# Designing an antibody Fv against Eubacterium acyl carrier protein

The target is acyl carrier protein from Eubacterium: MRNDIVEILCDINPLLDPDDEDMSIAEFLESKQLMELIARLEDHFDIDIPYDDRNEDNFYSVDTIIELLERLQ

Starting Fv, with heavy (HC) and light (LC) chains each numbered sequentially: VH: EVQLVQSGAEVKKPGSSVKVSCKASGYTFTKYAISWVRQAPGQGLEWMGEIGPRNGRAYYAQKFQGRVTITADESTSTAYMELSSLRSEDTAVYYCARSQKYYPDYDYWGQGTLVTVSS VL: NFMLTQPHSVSESPGKTVTISCTRSSGKISSQYVQWYQQRPGSAPTTVIYRDSERPSGVPDRFSGSIDSSSNSASLTISGLKTEDEADYYCQSYDFPDPDTVFGGGTKLTVL

The predicted pose of the binder on its target:
């Protein structure tokens, strides 16, 4: 799961450091990139991410994204 | 090959409800959202809401919150839109449209269903 | 939410070029994708541009879409105008992460 999420993130934005704890992924990505991330996660993991879950807290880090995906599976 | 076929035109009285169906074919129903968009005579397009592909969760425009219910039946590949407490200003053509999985754009549309609300 | 403002009507002669604008009232036009739909009388809308500038299969390359960040607007440009292009045109965008989808008011294109 983690490796797949990191690969998707780096494909979307090669400048993003998935290990940078001082930068929110949701803040670092522009809105179009965050939308593409959500779409690719939905497709790859065969899930739906509700609009209420599309927030900075859930998309802060790779770890918070993992927690979100595990809850939605 | 992708088709969205809607139920026929309806004439309704004020205060009643209408339920429009949208039968999907030519694709995997649970892979795409279905949105409902209406168009009053001589007017523009107005988004009403959508239903998510797998989870069946519906999302509504604020204007219609409390009056519209959007549902889906996976076994028949059919989406439904029910509008209650009808008024004359609800007279419109009602479209269903398939939302692209990745982006809210509408690549296939139903033929439209005219709902006329008259006293 | 936000609004998308289009001119009510535009007209131009066959063979010429027309541009239809779509101005966003709040938030950046460039942050969200813009779609364009064509609707002929009595018919359902069809997509002519998606994701700002992409054409679906079967849409001629004389249709093009663009974004102008300085005016906070999107544009649909139709070159080599044909009488069959006479239709209503709607832009559409959204406000991620909100579920709302917004259409412009529509533009009637007349080909004289």
């Amino acid at each position: 799961m983690r490796n797949d999420i990191v690969e998707i993130l780096c494909d979307i934005n090669p400048l993003l450091d998935p290990d940078d704890e001082d930068m929110s992924i949701a803040e670092f990505l522009e809105s179009k990139q965050l939308m593409e991330l959500i779409a690719r996660l939905e497709d790859h993991f065969d899930i739906d991410i509700p609009y209420d879950d599309r927030n900075e807290d859930n998309f802060y880090s790779v770890d918070t994204i993992i927690e979100l995906l595990e809850r939605l599976q | 090959e992708v088709q969205l076929v809607q139920s026929g035109a309806e004439v309704k009285k004020p205060g009643s409800s209408v339920k429009v169906s949208c039968k999907a074919s030519g694709y995997t129903f649970t892979k795409y959202a279905i949105s409902w968009v209406r168009q009053a005579p001589g007017q523009g397009l107005e988004w009403m809401g959508e239903i998510g592909p797998r989870n069946g969760r519906a999302y509504y425009a604020q204007k219609f919150q409390g009056r519209v219910t959007i549902t889906a039946d996976e076994s028949t590949s059919t989406a439904y839109m029910e509008l209650s407490s009808l008024r004359s200003e609800d007279t419109a053509v009602y479209y269903c449209a398939r939302s692209q999985k990745y982006y809210p754009d509408y690549d296939y549309w139903g033929q439209g269903t005219l709902v006329t609300v008259s006293s | 939410n936000f609004m998308l403002t289009q001119p009510h009507s535009v007209s131009e002669s066959p063979g010429k070029t027309v541009t239809i604008s779509c101005t966003r009232s709040s938030g950046k036009i460039s942050s969200q994708y813009v779609q364009w739909y064509q609707q002929r009388p009595g018919s359902a809308p069809t997509t002519v541009i998606y994701r700002d500038s992409e054409r679906p299969s079967g849409v001629p390359d004389r249709f093009s879409g663009s974004i102008d960040s300085s005016s906070n607007s999107a544009s649909l440009t139709i070159s080599g105008l044909k009488t069959e292009d006479e239709a209503d045109y709607y832009c559409q965008s959204y406000d991620f992460p909100d579920p709302d989808t917004v259409f412009g008011g529509g533009t009637k294109l007349t080909v004289l």

All structures and binding effects described here are computed rather than measured.

## Candidate 1

Together, LC S31A, D52E and F96Y are predicted to impair binding. In the starting design, LC Ser31 grazes the target, LC Asp52 forms a salt bridge with target Lys32, and LC Phe96 rests against target Leu34, Met35, Ile38 and Arg54. The candidate cannot be placed reliably on the target, and no single replacement can be blamed. The starting design remains the current lead.

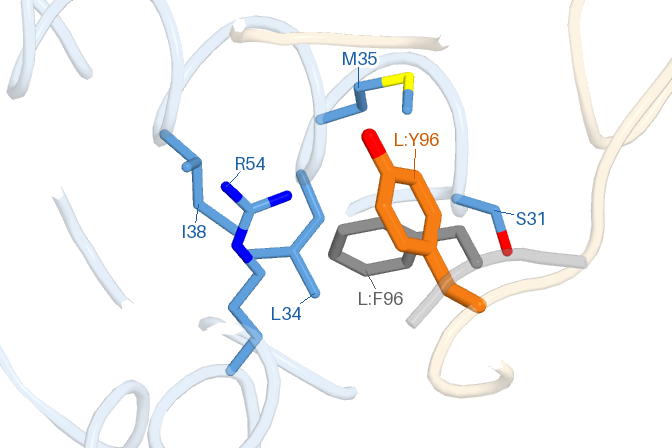
LC F96Y overlaid on the earlier pose near target Ser31, Leu34, Met35, Ile38 and Arg54, with the old side chain gray, the new orange and target residues blue. In every panel, a dashed line is a polar contact in that particular model; some don't hold up in repeat predictions, and the text doesn't count them.

## Candidate 2

With HC N55R, computed binding goes down. HC Asn55 lies against target Asp48 and makes a backbone hydrogen bond to it, whereas the arginine variant has no dependable pose. Arginine complements the acid's charge but may be too large for this spot.

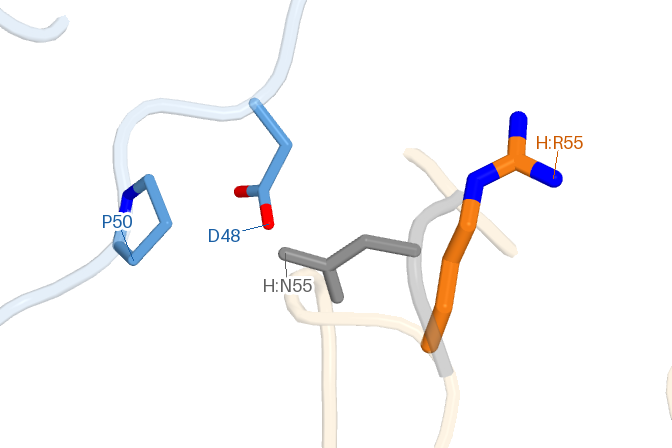
HC N55R near target Asp48 and Pro50.

## Candidate 3

LC F96L gives a predicted loss. Leucine is still hydrophobic, but it may not cover target Leu34, Met35, Ile38 and Arg54 as the broad phenyl ring does. The modelled complex is too uncertain to confirm this.

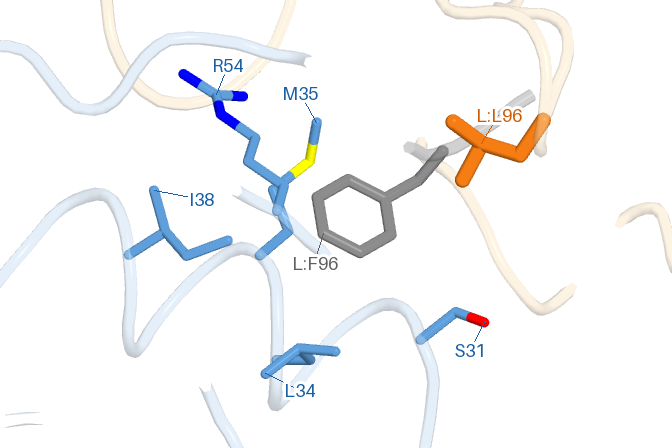
LC F96L overlaid on the earlier pose, with target Ser31, Leu34, Met35, Ile38 and Arg54.

## Candidate 4

HC R54K with LC Y33V and Y94M leaves predicted binding about the same. HC Lys54 keeps the salt bridge to target Asp46 but not the one to Asp48. LC residue 33 moves from target Lys32 to Met35, while LC residue 94 lets go of that methionine. The individual effects may be small or may cancel, and none of the replacements is kept.

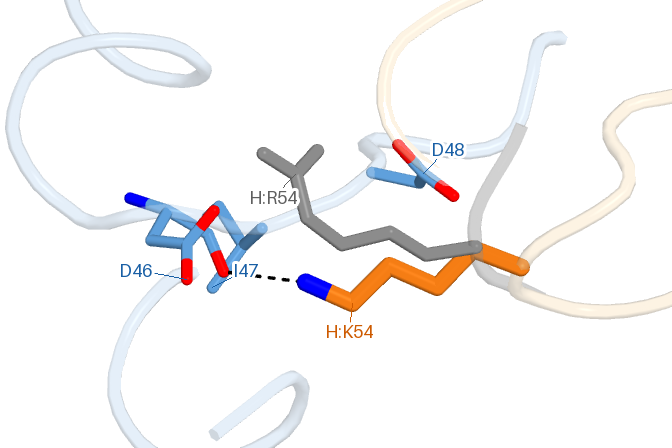
HC R54K beside target Asp46, Ile47 and Asp48.

## Candidate 5

LC P97D is predicted to improve binding and gives a new lead. The proline leaned on target Arg54; the aspartate only brushes that residue and target Tyr51. However, LC Phe96 gains a backbone hydrogen bond to target Arg54, and LC Gln32 bonds to the backbone of target Ser31, although LC Tyr94 leaves target Met35. Removing the rigid proline may let the loop settle, with a negative charge suitably near the arginine.

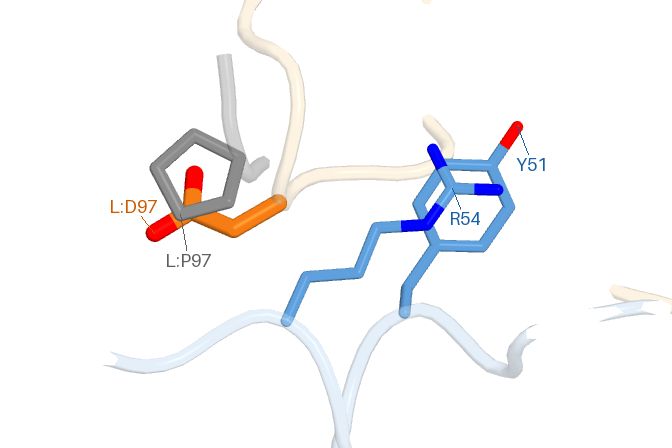
LC P97D with target Tyr51 and Arg54.

## Candidate 6

HC Y59H is expected to reduce affinity greatly. In the current lead, HC Tyr59 sits against target Tyr51; with histidine, no reliable binding arrangement emerges. The smaller, more polar ring is probably a poor partner for the target's tyrosine.

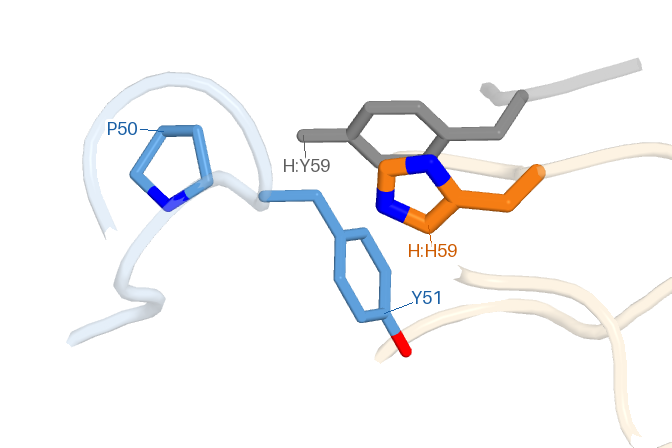
HC Y59H near target Pro50 and Tyr51.

## Candidate 7

Combining HC G52H, N55S and Y102V brings a predicted gain, and all three are carried forward. HC Ser55 preserves the asparagine's contacts with target Asp48 and adds a hydrogen bond. HC Val102 trades the tyrosine's contacts with target Ala39, Arg40 and Asp43 for the hydrophobic patch of Met35, Ile38 and Ala39. HC His52, like the glycine, makes only glancing contact. Nearby, HC Lys101 switches its salt bridge from target Asp43 to Asp48. Both the serine and the valine plausibly help, but their shares cannot be separated.

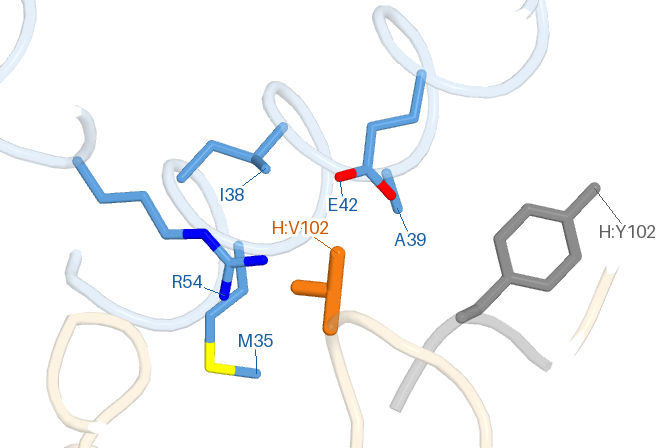
HC Y102V, with the old binder overlaid on the new pose, beside target Met35, Ile38, Ala39, Glu42 and Arg54.

## Candidate 8

After HC K31S, computed binding is essentially unchanged, and the current lead keeps its lysine. Serine gives up salt bridges to target Asp43 and Asp46 and finds no lasting contact. These charge pairs seem to add little, as is common where water competes for them.

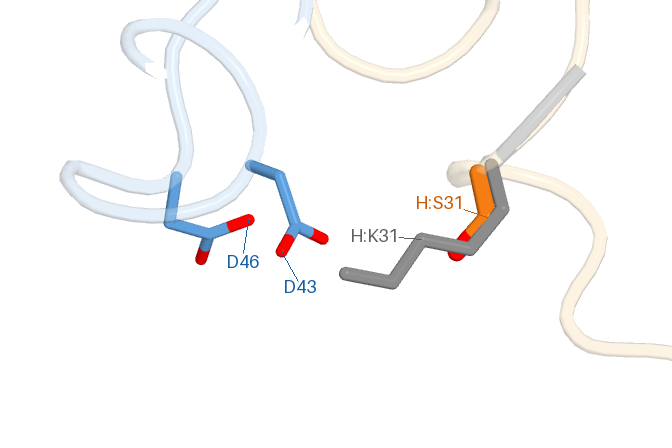
HC K31S with target Asp43 and Asp46.

## Candidate 9

With HC K101P, predicted binding is stronger, so this becomes the current lead. The lysine's salt bridge to target Asp48 disappears, and proline only skims target Glu42, Tyr51 and Arg54. The benefit may be indirect: HC Arg54 now lies against target Ile47 and hydrogen-bonds to the backbones of target Glu42 and Ile47. Proline perhaps steadies its loop or clears room for that arginine.

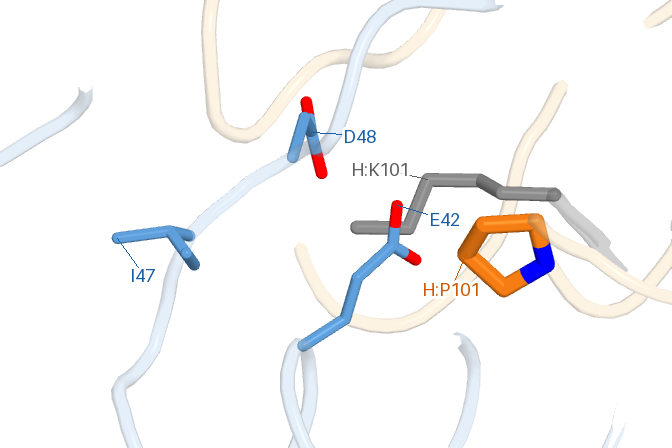
HC K101P near target Glu42, Ile47 and Asp48.

## Candidate 10

HC A33I and D105E with LC Q32D produce a large predicted loss. Neither HC position holds a steady target contact before or after, while LC Asp32 turns a light touch into a hydrogen bond with target Ser31. Despite gains elsewhere, HC Arg54 loses its bond to the target Glu42 backbone, HC Glu50 its packing against target Tyr51, and HC Lys31 its bridge to target Asp43. The damage appears indirect, and its source is unresolved.

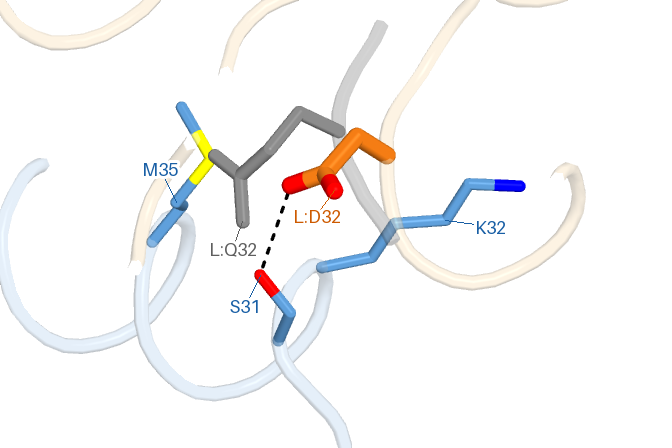
LC Q32D beside target Ser31, Lys32 and Met35.

## Candidate 11

HC D105E alone is predicted to be neutral and is not kept. Neither acid engages the target, and the bridge from HC Lys31 to target Asp43 is lost without evident cost. The previous candidate's loss therefore probably involves HC A33I, LC Q32D or an interaction among the replacements.

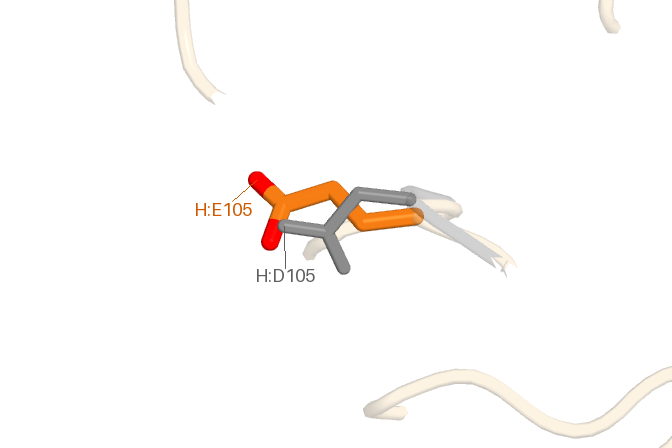
HC D105E, with no target residue close enough to draw.

## Candidate 12

HC Y59F makes predicted binding weaker. Phenylalanine still meets target Tyr51, but HC Glu50 stops packing against that residue. The HC Tyr59 hydroxyl makes no hydrogen bond to the target in the current lead, so it may instead help organize its surroundings.

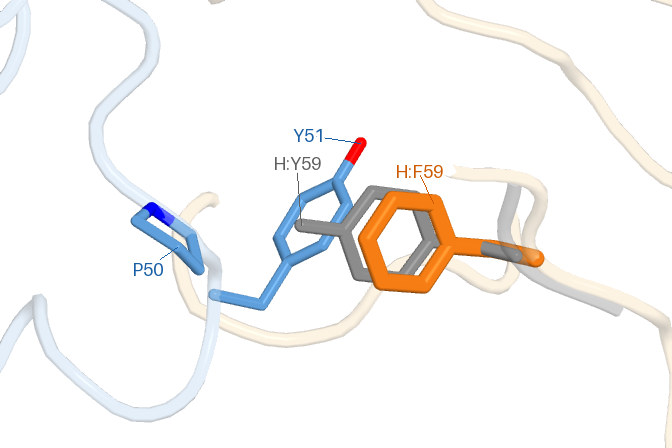
HC Y59F with target Pro50 and Tyr51.

## Candidate 13

When HC H52S and V102Y accompany LC Q32D, computed binding goes down sharply. HC Tyr102 gains a hydrogen bond to target Asp43 but abandons target Met35 and Ile38. HC residue 52 stays marginal, and LC Asp32 again bonds to target Ser31. The Fv shifts, and HC Arg54 loses contacts with target Glu42 and Ile47. New polar contacts seemingly fail to repay the lost packing, though no replacement is tested alone.

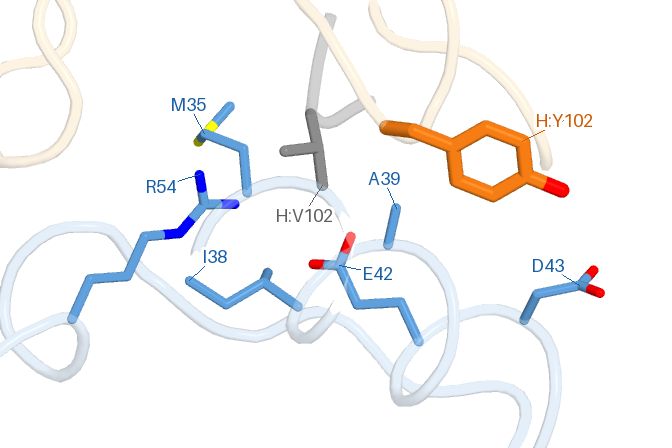
HC V102Y among target Met35, Ile38, Ala39, Glu42, Asp43 and Arg54.

## Candidate 14

HC Y59M is predicted to impair binding severely. Methionine still reaches target Tyr51, but HC Arg54 loses its bond to the target Glu42 backbone and its packing against target Asp48. Together with the histidine and phenylalanine results, this suggests that the position prefers a six-membered aromatic ring, ideally with a hydroxyl.

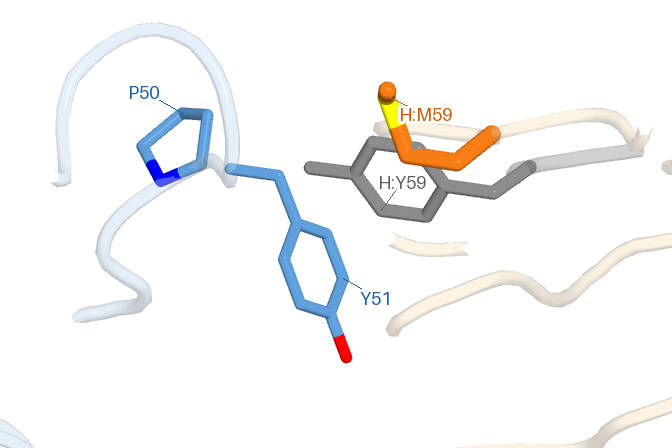
HC Y59M beside target Pro50 and Tyr51.

## Candidate 15

HC S55G with LC S31R and P99K is expected to reduce affinity substantially. Glycine forfeits the serine's hydrogen bonds to target Asp48, and HC Arg54 loses its salt bridge to the same acid. LC Arg31 remains peripheral, and LC Lys99 contacts target Tyr51 as the proline did. A loosened hold on target Asp48 is a plausible cause, but the added positive charges may also matter.

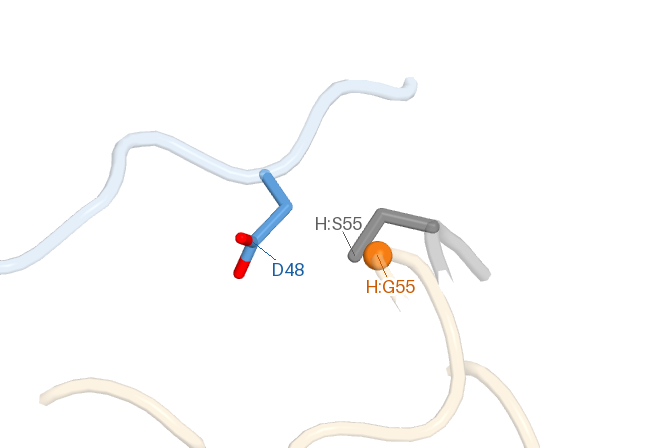
HC S55G next to target Asp48.

## Candidate 16

With HC R54K and V102Y plus LC S31D, predicted binding is far weaker. Of the arginine's network, HC Lys54 retains only the salt bridge to target Asp46. HC Tyr102 leaves the hydrophobic patch for target Asp48 through Tyr51 and Arg54, while LC Asp31 settles against target Ser31. Either HC change could be costly, although R54K was tolerated in candidate 4, in different company and before the arginine gained its additional contacts.

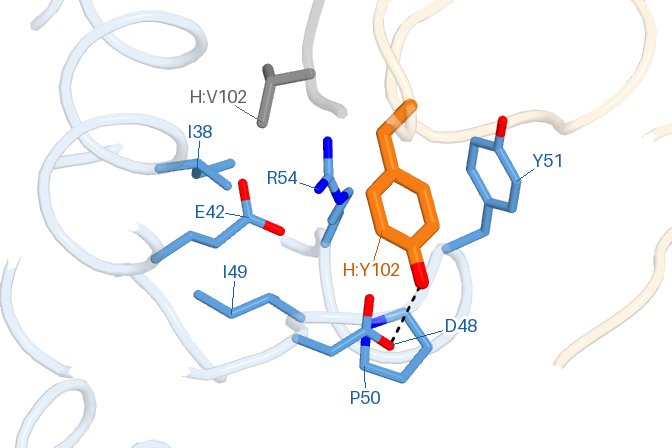
HC V102Y with target Ile38, Glu42, Asp48, Ile49, Pro50, Tyr51 and Arg54.

## Candidate 17

HC P101D results in a predicted loss. Aspartate merely grazes target Ala39, HC Arg54 loses its bond to the target Glu42 backbone, and HC Glu50 no longer packs against target Tyr51. The loop may miss proline's rigidity, and an acid may be unwelcome near target Glu42.

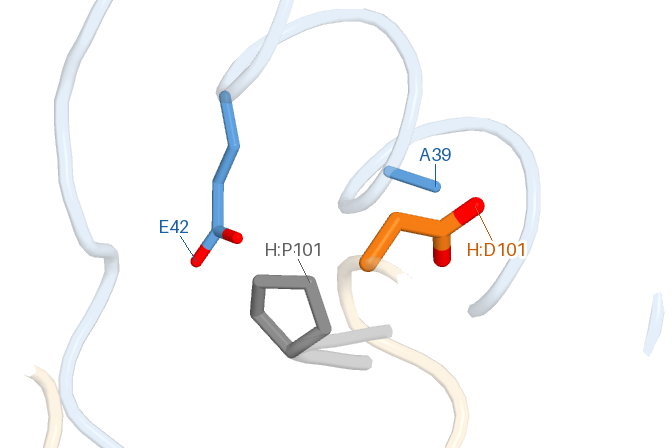
HC P101D near target Ala39 and Glu42.

## Candidate 18

For HC S55I, computed binding goes down. Isoleucine stays against target Asp48 but loses the serine's hydrogen bonds. A small polar residue seems to suit this position, since designs with asparagine or serine fare better than their arginine, glycine or isoleucine variants.

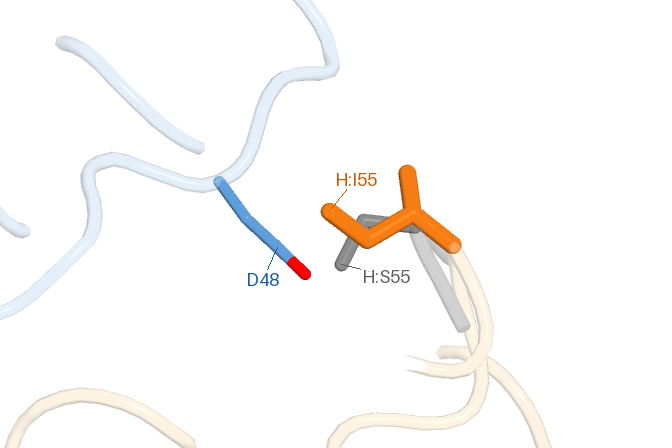
HC S55I beside target Asp48.

## The final design and what the target wants

Candidate 9 is the best design overall, carrying LC P97D and HC G52H, N55S, K101P and Y102V. Its predicted binding is far stronger than that of the starting Fv, and its interface is modelled with confidence.

Final sequence: VH: EVQLVQSGAEVKKPGSSVKVSCKASGYTFTKYAISWVRQAPGQGLEWMGEIHPRSGRAYYAQKFQGRVTITADESTSTAYMELSSLRSEDTAVYYCARSQPVYPDYDYWGQGTLVTVSS VL: NFMLTQPHSVSESPGKTVTISCTRSSGKISSQYVQWYQQRPGSAPTTVIYRDSERPSGVPDRFSGSIDSSSNSASLTISGLKTEDEADYYCQSYDFDDPDTVFGGGTKLTVL

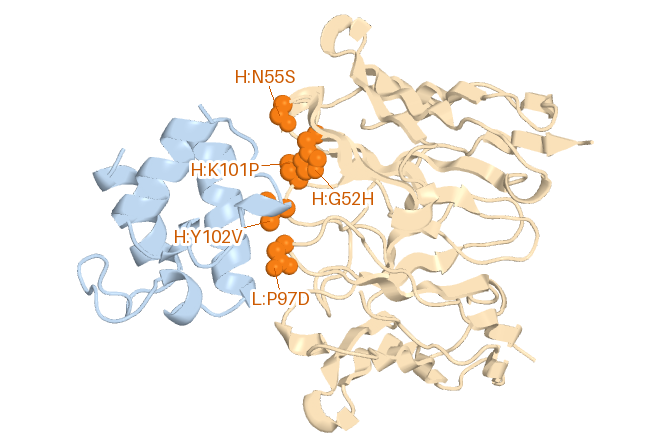
The whole final complex, with the target pale blue, the binder pale orange and side chains that differ from the start as orange spheres.

At the target's acidic loop, the predictions favor arginine at HC 54, pairing with target Asp46 and Asp48 and bonding to nearby backbone, alongside a small hydrogen-bonding residue such as serine at HC 55. Around target Tyr51, they favor tyrosine at HC 59, accompanied by HC Glu50 and LC Pro99.

The target's helical patch of Leu34, Met35, Ile38 and Ala39 is best covered, in these models, by hydrophobic side chains: phenylalanine at LC 96 and a compact valine at HC 102, though valine is only assessed alongside other replacements. LC Asp52 supplies a countercharge for target Lys32. Proline at HC 101 and aspartate at LC 97 are favored despite little direct contact, probably because they position their neighbors.

The predictions argue against replacing HC Tyr59, putting bulky residues at HC 55, shrinking LC Phe96 or placing an acid at HC 101. Combinations that restore HC Tyr102 or introduce LC Asp32 also fare poorly. Salt bridges from HC Lys31 appear dispensable, and an extra polar contact is not expected to justify disturbing the core packing or the network around HC Arg54.